Designing an antibody Fv against an AIG2-like gamma-glutamyl cyclotransferase

A glutamine on a target helix lies where both chains of the starting antibody meet, touched by a heavy-chain phenylalanine and hydrogen bonded to the light chain. The target is an AIG2-like gamma-glutamyl cyclotransferase from Alphaproteobacteria. All structures and binding outcomes here come from computation, and none is measured.

Target sequence: MTSGSAGDKPERVWGFYYGGLINPKVMQQLGMAPAAQDVAMLPGYELQISPLMNLVRNDRQAAYGLLLLLTHDEIAHVYGQLKAKYYPYPVLARDREGRERAALCYLLPKLEPGQAEAQYVTNLLEPATALGFPGWYLDRIRSFLPR

Starting design: VH: QVQLVQSGAEVKKPGASVKVSCKASGYTFTSYEMSWVRQAPGQGLEWMGVIFDPDLTLYAQKLQGRVTMTTDTSTSTAYMELRSLRSDDTAVYYCARAKNGVADVWGQGTTVTVSS VL: DIQMTQSPSSLSASVGDRVTITCRASEDISDDLSWYQQKPGKAPKLLIYAADNLQTGVPSRFSGSGSGTDFTLTISSLQPEDFATYYCQQNYVGNTFGQGTKLEIK

Backbone model:
């Protein structure tokens, strides 16, 4: 028996978002309205863009992103628009105050090797800069630009 | 000088596909979104979709499954491919540079005619 | 989907007239509304963005107003080159154009 109807308080889920979905203007265009958000860090993961954005396990690294509190319908809409199929994994993200929060993080279990497109990387740099991600992380994002 | 220059007119049979190109110049290609808009003869403007990044493109619901929009940043060129063409896909197809959904520069348009 | 309804669908006016075209959104879109002009055989041209901001290079006789659901484009003194079809577009969630308003000059 499901609790609550569509007119009640819809259940929301914390997610950790690290790719192009961190752009608030893209989120608005998709009709998304997070109930809460915060800049966060995910220890033990490393950003990869080869050719699509993903995180891979690396105990010596960290990734930056946004914690967003979204409904299941909002999450399904976003991931239904992507060409690649991402899968949810439980993670512990760390907010700006150092507090840990359980969240879902969407990852690619298989990644075909390839060079990231420059537009894809550049489009991540703008919102990452606006969110105040640290300079070393911005340099890491830039390192994926084709040369 | 900001310009969007589109590929030339196409005549296609029903069931075929068409791929329209849009070459951008005069600005940083990756700083703007690219939208596609079409206009059937005697009709209004119909938004087709917008490319946010290589994995995320928002398509108009009625075109979902038949359209693919891509970019090649090395040539500053956007592409729109429409498959399984029908006679009611006859239209002028425009690319438009956008920022936050506002389309400030438009290509010249590409006429696609679908007839048996 | 957010639907955009323009009024009137067409109108005729003389040079020098004041012309008003309206656009109604099916739900609140804040000020995320743009106006475009299209002349026959040409691509659309942006006139107004964010409801009331005049695009660079557009004559000052064009103005926009409104917020929420009701928006207006005004041409204060119609010129011969203003013969065109006008479209509103919402960019709040997705993108939707109005059906257009054809302005004919007597």
């Amino acid at each position: 028996m499901t609790s609550g109807s569509a007119g009640d308080k819809p259940e929301r889920v914390w997610g950790f978002y690290y790719g192009g979905l961190i752009n608030p203007k893209v989120m608005q265009q998709l009709g998304m309205a997070p109930a809460a958000q915060d800049v966060a860090m995910l220890p033990g993961y490393e950003l990869q863009i080869s050719p699509l954005m993903n995180l891979v396990r690396n105990d010596r690294q960290a990734a930056y992103g946004l914690l967003l509190l979204l409904t299941h319908d909002e999450i399904a809409h976003v991931y239904g628009q992507l060409k690649a199929k991402y899968y949810p994994y439980p993670v512990l993200a760390r907010d700006r105050e150092g507090r840990e929060r359980a969240a879902l993080c969407y990852l690619l279990p298989k990644l075909e090797p390839g060079q990231a497109e420059a537009q894809y990387v550049t489009n991540l740099l703008e919102p990452a800069t606006a969110l105040g991600f640290p300079g070393w992380y911005l340099d890491r994002i830039r390192s994926f630009l084709p040369r | 000088q900001v310009q969007l220059v589109q590929s030339g007119a196409e005549v296609k049979k029903p069931g075929a596909s068409v791929k329209v190109s849009c070459k951008a110049s005069g600005y940083t290609f990756t700083s703007y979104e690219m939208s596609w808009v079409r206009q059937a003869p005697g009709q209004g403007l119909e938004w087709m979709g917008v490319i946010f990044d290589p994995d995320l493109t928002l398509y108009a619901q009625k075109l979902q499954g038949r359209v693919t929009m891509t970019t090649d940043t090395s040539t500053s060129t956007a592409y729109m491919e429409l498959r399984s063409l029908r006679s009611d896909d006859t239209a002028v197809y425009y690319c438009a540079r956008a920022k936050n959904g506002v389309a400030d520069v438009w290509g010249q348009g590409t006429t696609v005619t679908v007839s048996s | 989907d957010i639907q955009m309804t323009q009024s009137p669908s067409s109108l005729s006016a003389s040079v020098g007239d004041r012309v008003t075209i309206t656009c109604r959104a099916s739900e609140d879109i804040s000020d995320d509304l743009s106006w475009y002009q299209q002349k026959p055989g040409k691509a659309p041209k942006l006139l107004i963005y964010a409801a009331d901001n005049l695009q660079t290079g557009v004559p000052s006789r064009f103005s926009g107003s409104g917020s929420g659901t009701d928006f207006t484009l005004t041409i204060s003194s119609l010129q011969p080159e203003d013969f065109a079809t006008y479209y509103c577009q919402q960019n709040y969630v997705g993108n939707t154009f109005g059906q257009g308003t054809k302005l004919e000059i007597k």

HC and LC mark the antibody's heavy and light chains, each numbered sequentially. Every mutant is built on and compared with the incumbent, the best design so far.

1. Is HC F52H + HC N100Y + LC N95T bad news for predicted binding? Yes, it is, and the starting design stays. HC F52 rests against target V26 and Q29, HC N100 lies against target K25, and LC N95 hydrogen bonds to target Q29. The mutant cannot be placed reliably, so its contacts are unknown and no single mutation takes the blame.

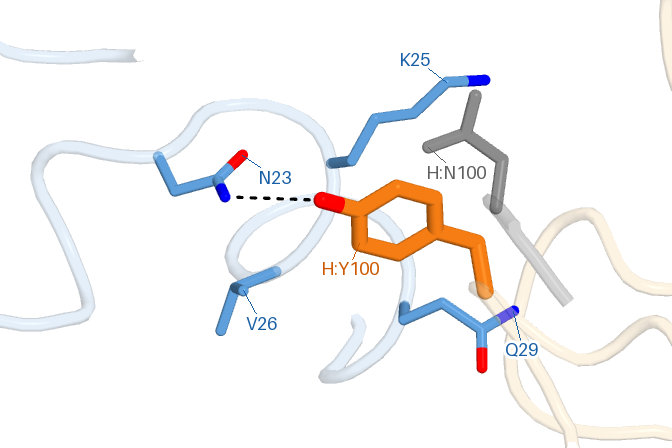
HC N100Y near target K25, V26 and Q29, with the old side chain gray, the new one orange and target residues blue. Each close-up shows one of several predicted models, with close polar atoms joined by dashes; some don't hold up in repeat predictions, and the text doesn't count them.

2. Is predicted binding diminished in HC D55N + HC G101R? Yes, diminished. HC D55 sits against target L52 and L82 and hydrogen bonds to the backbone of target K83 and A84, while HC G101 grazes target Q29. The mutant's placement is uncertain. Arginine may be too bulky for the glycine's spot, but the pair does not isolate that.

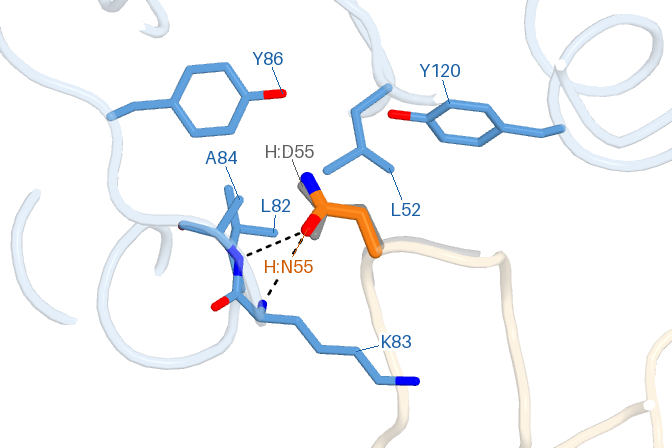
HC D55N among target L52, L82, K83 and A84.

3. Does HC D55L represent an improvement in predicted binding? Yes, and it becomes the incumbent. This CDR-H2 leucine gives up the aspartate's side-chain hydrogen bonds, keeps the backbone pairing with target K83, and nestles against target L52, Y86 and Y120. Backbone hydrogen bonds also appear from HC Y32, HC M69 and LC Y92 to target Q119, K83 and Q28, respectively. This largely hydrophobic pocket probably prefers an uncharged occupant.

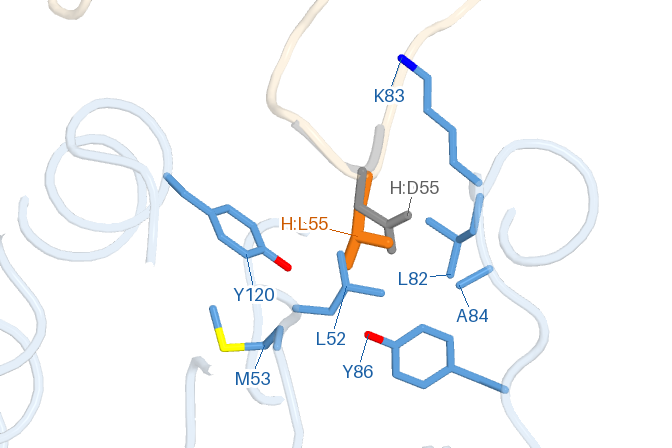
HC D55L among target L52, K83, Y86 and Y120.

4. Is HC D53N bad news for predicted binding? Yes, very bad news. Aspartate and asparagine both lean on target Y120, although neighbouring HC L56 loses touch with target Q81. The contacts hardly explain so large a drop. Perhaps the carboxylate helps hold CDR-H2 in shape.

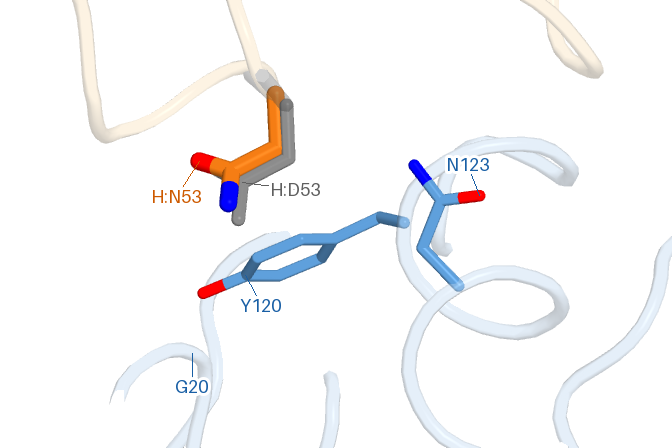
HC D53N beside target Y120 and N123.

5. Is modelled binding diminished in HC L56G + HC Y59W + LC G94S? Yes, greatly. In the incumbent, HC L56 covers target Q81 and L82, HC Y59 brushes target Q81, and LC G94 pairs backbones with target Q29. No dependable arrangement emerges for the mutant. Stripping away the leucine's hydrophobic surface could be costly, as could either other change.

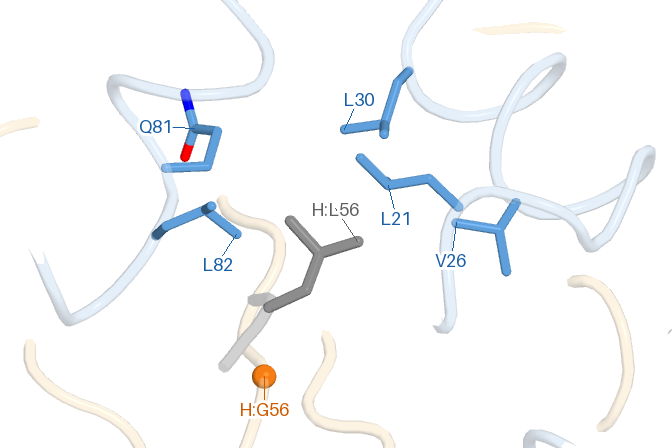
HC L56G near target Q81 and L82, with the mutant laid onto the earlier design's pose.

6. Does HC F29Y + HC Y32H + HC L55N improve predicted binding? Yes, and all three mutations carry forward. HC 29 has no lasting target contact either way, and HC H32 only skims target Q119, where tyrosine makes a backbone hydrogen bond. HC N55 fits against target L52, L82 and Y120, restores the hydrogen bonds to the K83 and A84 backbone, and adds one to Y120. A neutral amide plausibly satisfies these polar groups without burying a charge, though the credit belongs to the set. Asparagine's presence here also casts suspicion on HC G101R in mutant 2.

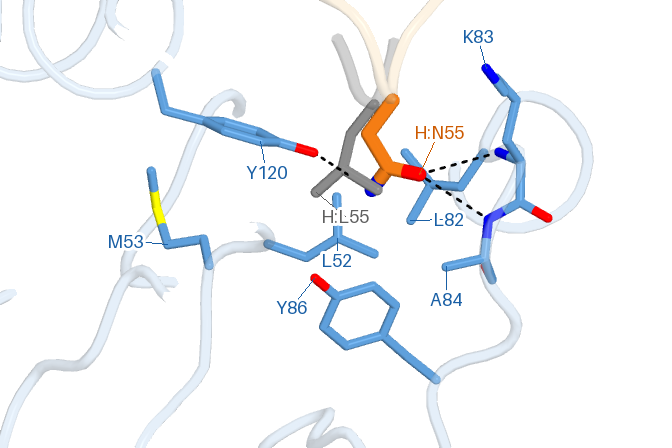
HC L55N among target L52, L82, K83, A84 and Y120.

7. Is HC F52W bad news for predicted binding? No, it is good news, and this mutant takes over as incumbent. Tryptophan keeps phenylalanine's contacts with target V26 and Q29 and its backbone hydrogen bond to N123, and also reaches L30. LC G94 gains a further hydrogen bond to target Q29. The broader ring likely covers this hydrophobic helix face more fully.

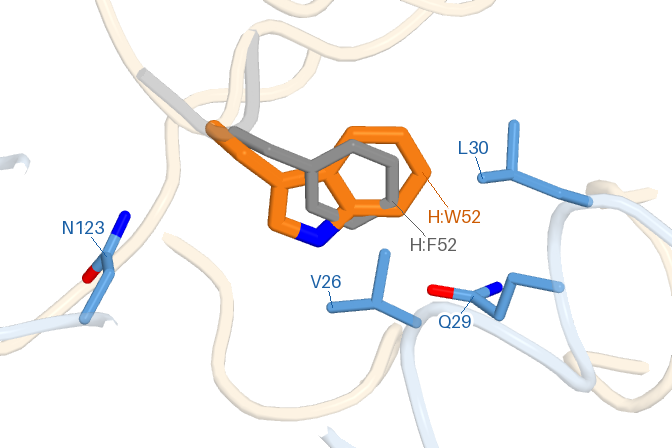
HC F52W beside target V26, Q29, L30 and N123.

8. Is predicted binding diminished in HC L58F? Yes, sharply. Leucine meets target L30, and phenylalanine meets both L30 and H77. The added contact does not account for the loss. A rigid ring may simply fit this space less well than leucine.

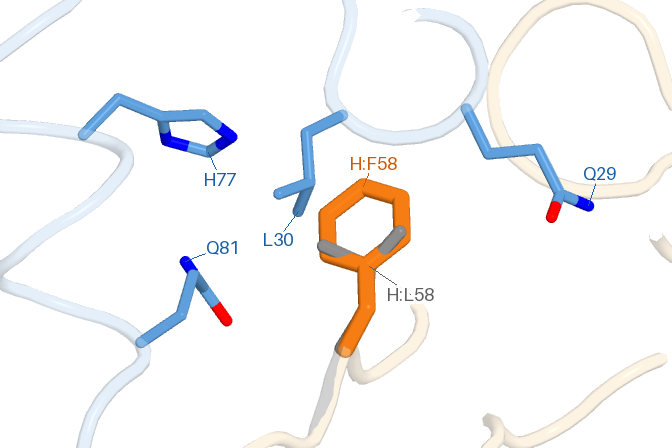
HC L58F near target L30 and H77.

9. Does HC G101N + LC V93N represent an improvement in modelled binding? No, a large regression. HC N101 gains a hydrogen bond to target Q29, but LC N93 only grazes target G31, where valine sits snugly. HC W52 trades target L30 for K25, and the backbone bonds from HC M69 to target K83 and LC G94 to target Q29 disappear. The new bond seems to come with a wider disturbance, which either mutation could cause.

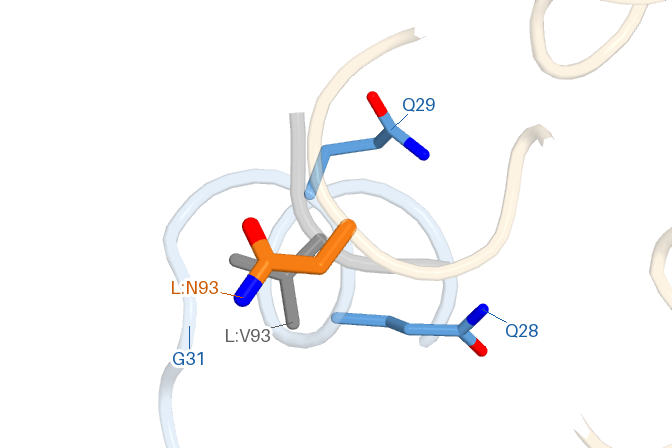
LC V93N near target Q28, Q29 and G31.

10. Is HC W52R bad news for predicted binding? Yes, severely so. Tryptophan spans target V26, Q29 and L30, whereas the arginine mutant finds no trustworthy position on the target. A flexible, charged side chain is probably a poor substitute for a broad ring on this surface.

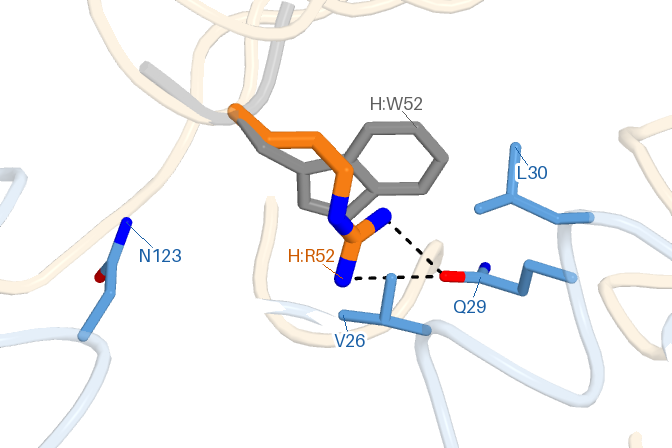
HC W52R beside target V26, Q29 and L30.

11. Is computed binding diminished in LC N95I? Yes, diminished. By now this CDR-L3 asparagine makes only glancing contact with target Q29, and isoleucine does the same. The contacts leave the decline unexplained.

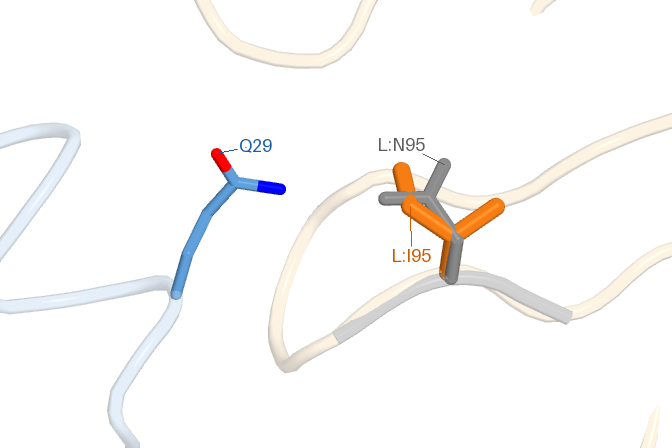
LC N95I near target Q29.

12. Does HC D53I + LC Y92S improve predicted binding? No, it is a major step back. HC D53 lies against target Q119 and Y120, and LC Y92 against target Q28. The mutant's contacts are too uncertain to read. The result fits a need for the aspartate, as mutant 4 suggests, but losing the tyrosine ring could also matter.

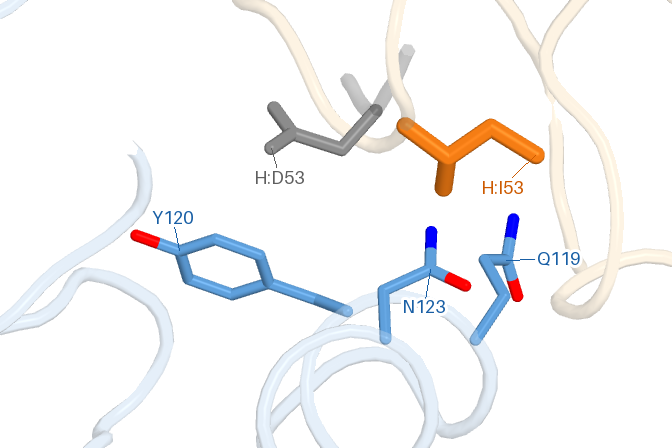
HC D53I near target Q119, Y120 and N123.

13. Is HC K99I bad news for predicted binding? Yes, and by a wide margin. This CDR-H3 lysine forms a salt bridge with target E126, while isoleucine keeps no consistent contact with the target. Losing the charge pair is the likely cause.

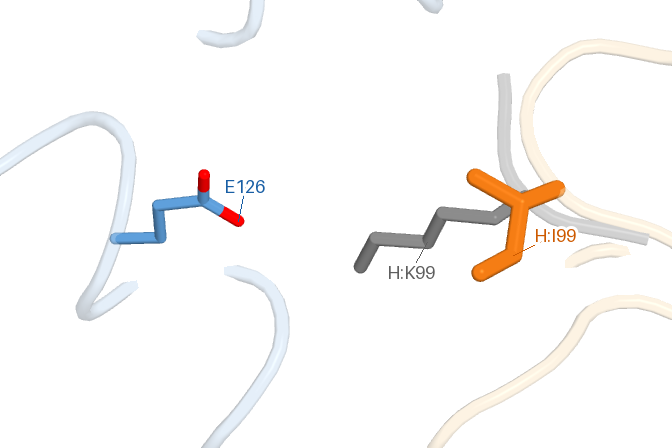
HC K99I near target E126.

14. Is predicted binding diminished in HC N55R + LC N91D? Yes, heavily. LC 91 goes from light contact with target Q28 and Q29 to a salt bridge and backbone hydrogen bond with target K25. HC R55, however, loses asparagine's hydrogen bonds to target K83 and A84 and touches only Y120. HC L56, HC M69 and LC G94 also lose contacts. Arginine seems too long and charged for the pocket, although neither mutation is tested alone.

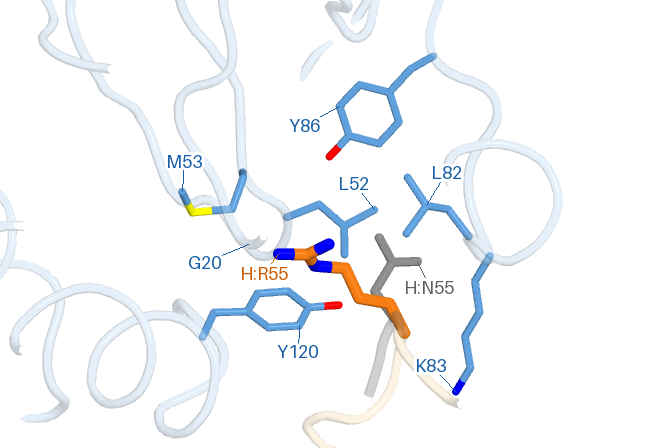
HC N55R among target L52, L82, K83 and Y120.

15. Does LC Y92E represent an improvement in predicted binding? No, a regression. Glutamate keeps tyrosine's contact with target Q28 and adds side-chain and backbone hydrogen bonds to it, but LC G94 loses a hydrogen bond to target Q29. The ring may support CDR-L3 in a way the new bonds cannot replace.

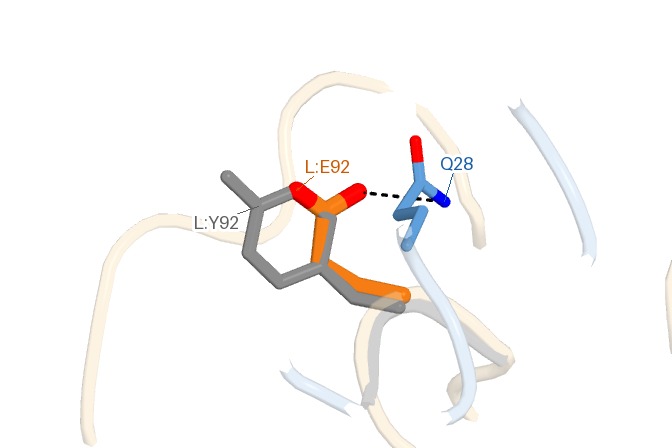
LC Y92E beside target Q28.

16. Is HC T57S + LC Q55H bad news for predicted binding? No, it is good news, and both mutations are kept. Serine, like threonine, just brushes target Q81 and K83, and LC 55 has no regular target contact before or after. The contacts offer no explanation, and the two effects cannot be separated.

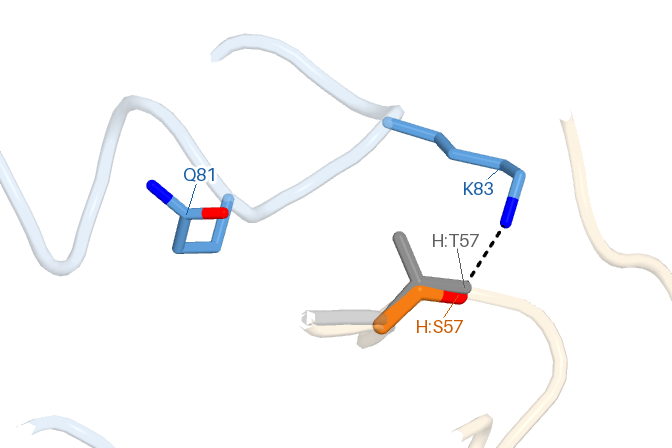
HC T57S near target Q81 and K83.

Mutant 16 is the best design overall, carrying HC F29Y + HC Y32H + HC F52W + HC D55N + HC T57S + LC Q55H. Its interface is modelled with confidence, and its predicted binding is far better than the starting design's.

Final design: VH: QVQLVQSGAEVKKPGASVKVSCKASGYTYTSHEMSWVRQAPGQGLEWMGVIWDPNLSLYAQKLQGRVTMTTDTSTSTAYMELRSLRSDDTAVYYCARAKNGVADVWGQGTTVTVSS VL: DIQMTQSPSSLSASVGDRVTITCRASEDISDDLSWYQQKPGKAPKLLIYAADNLHTGVPSRFSGSGSGTDFTLTISSLQPEDFATYYCQQNYVGNTFGQGTKLEIK

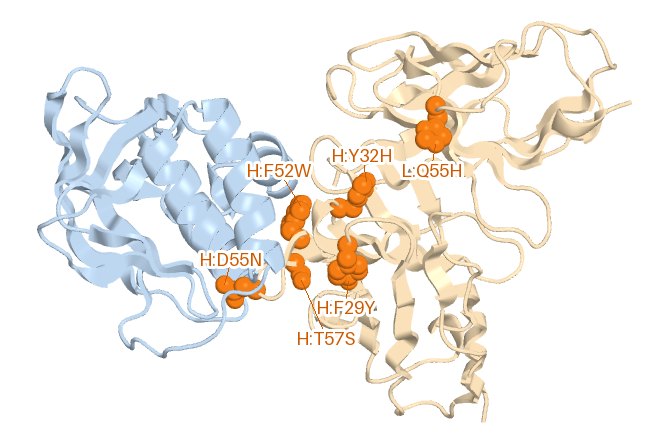
The whole final complex, target pale blue and antibody pale orange, with side chains that differ from the start as orange spheres.

For this target, the predictions favor an interface centred on CDR-H2. HC 52 does best with a broad aromatic ring over target V26, Q29 and L30, and HC 53 with aspartate beside target Y120. HC 55 suits a modest, uncharged side chain, with the best design using asparagine to reach the backbone of target K83 and A84. Leucines at HC 56 and HC 58 cover target L82 and L30.

Around that core, the predictions favor lysine at HC 99 opposite target E126. They also favor keeping LC Y92, V93, G94 and N95 along target Q28, Q29 and G31, though the valine and glycine are changed only in combinations.

The predictions argue against arginine at HC 52, a phenylalanine ring at HC 58, and removing the charge at HC 53 or HC 99. More tentatively, they discourage charge at HC 55 and bulk at HC 101. They also give little reward to a new hydrogen bond or salt bridge when established contacts are lost along with it.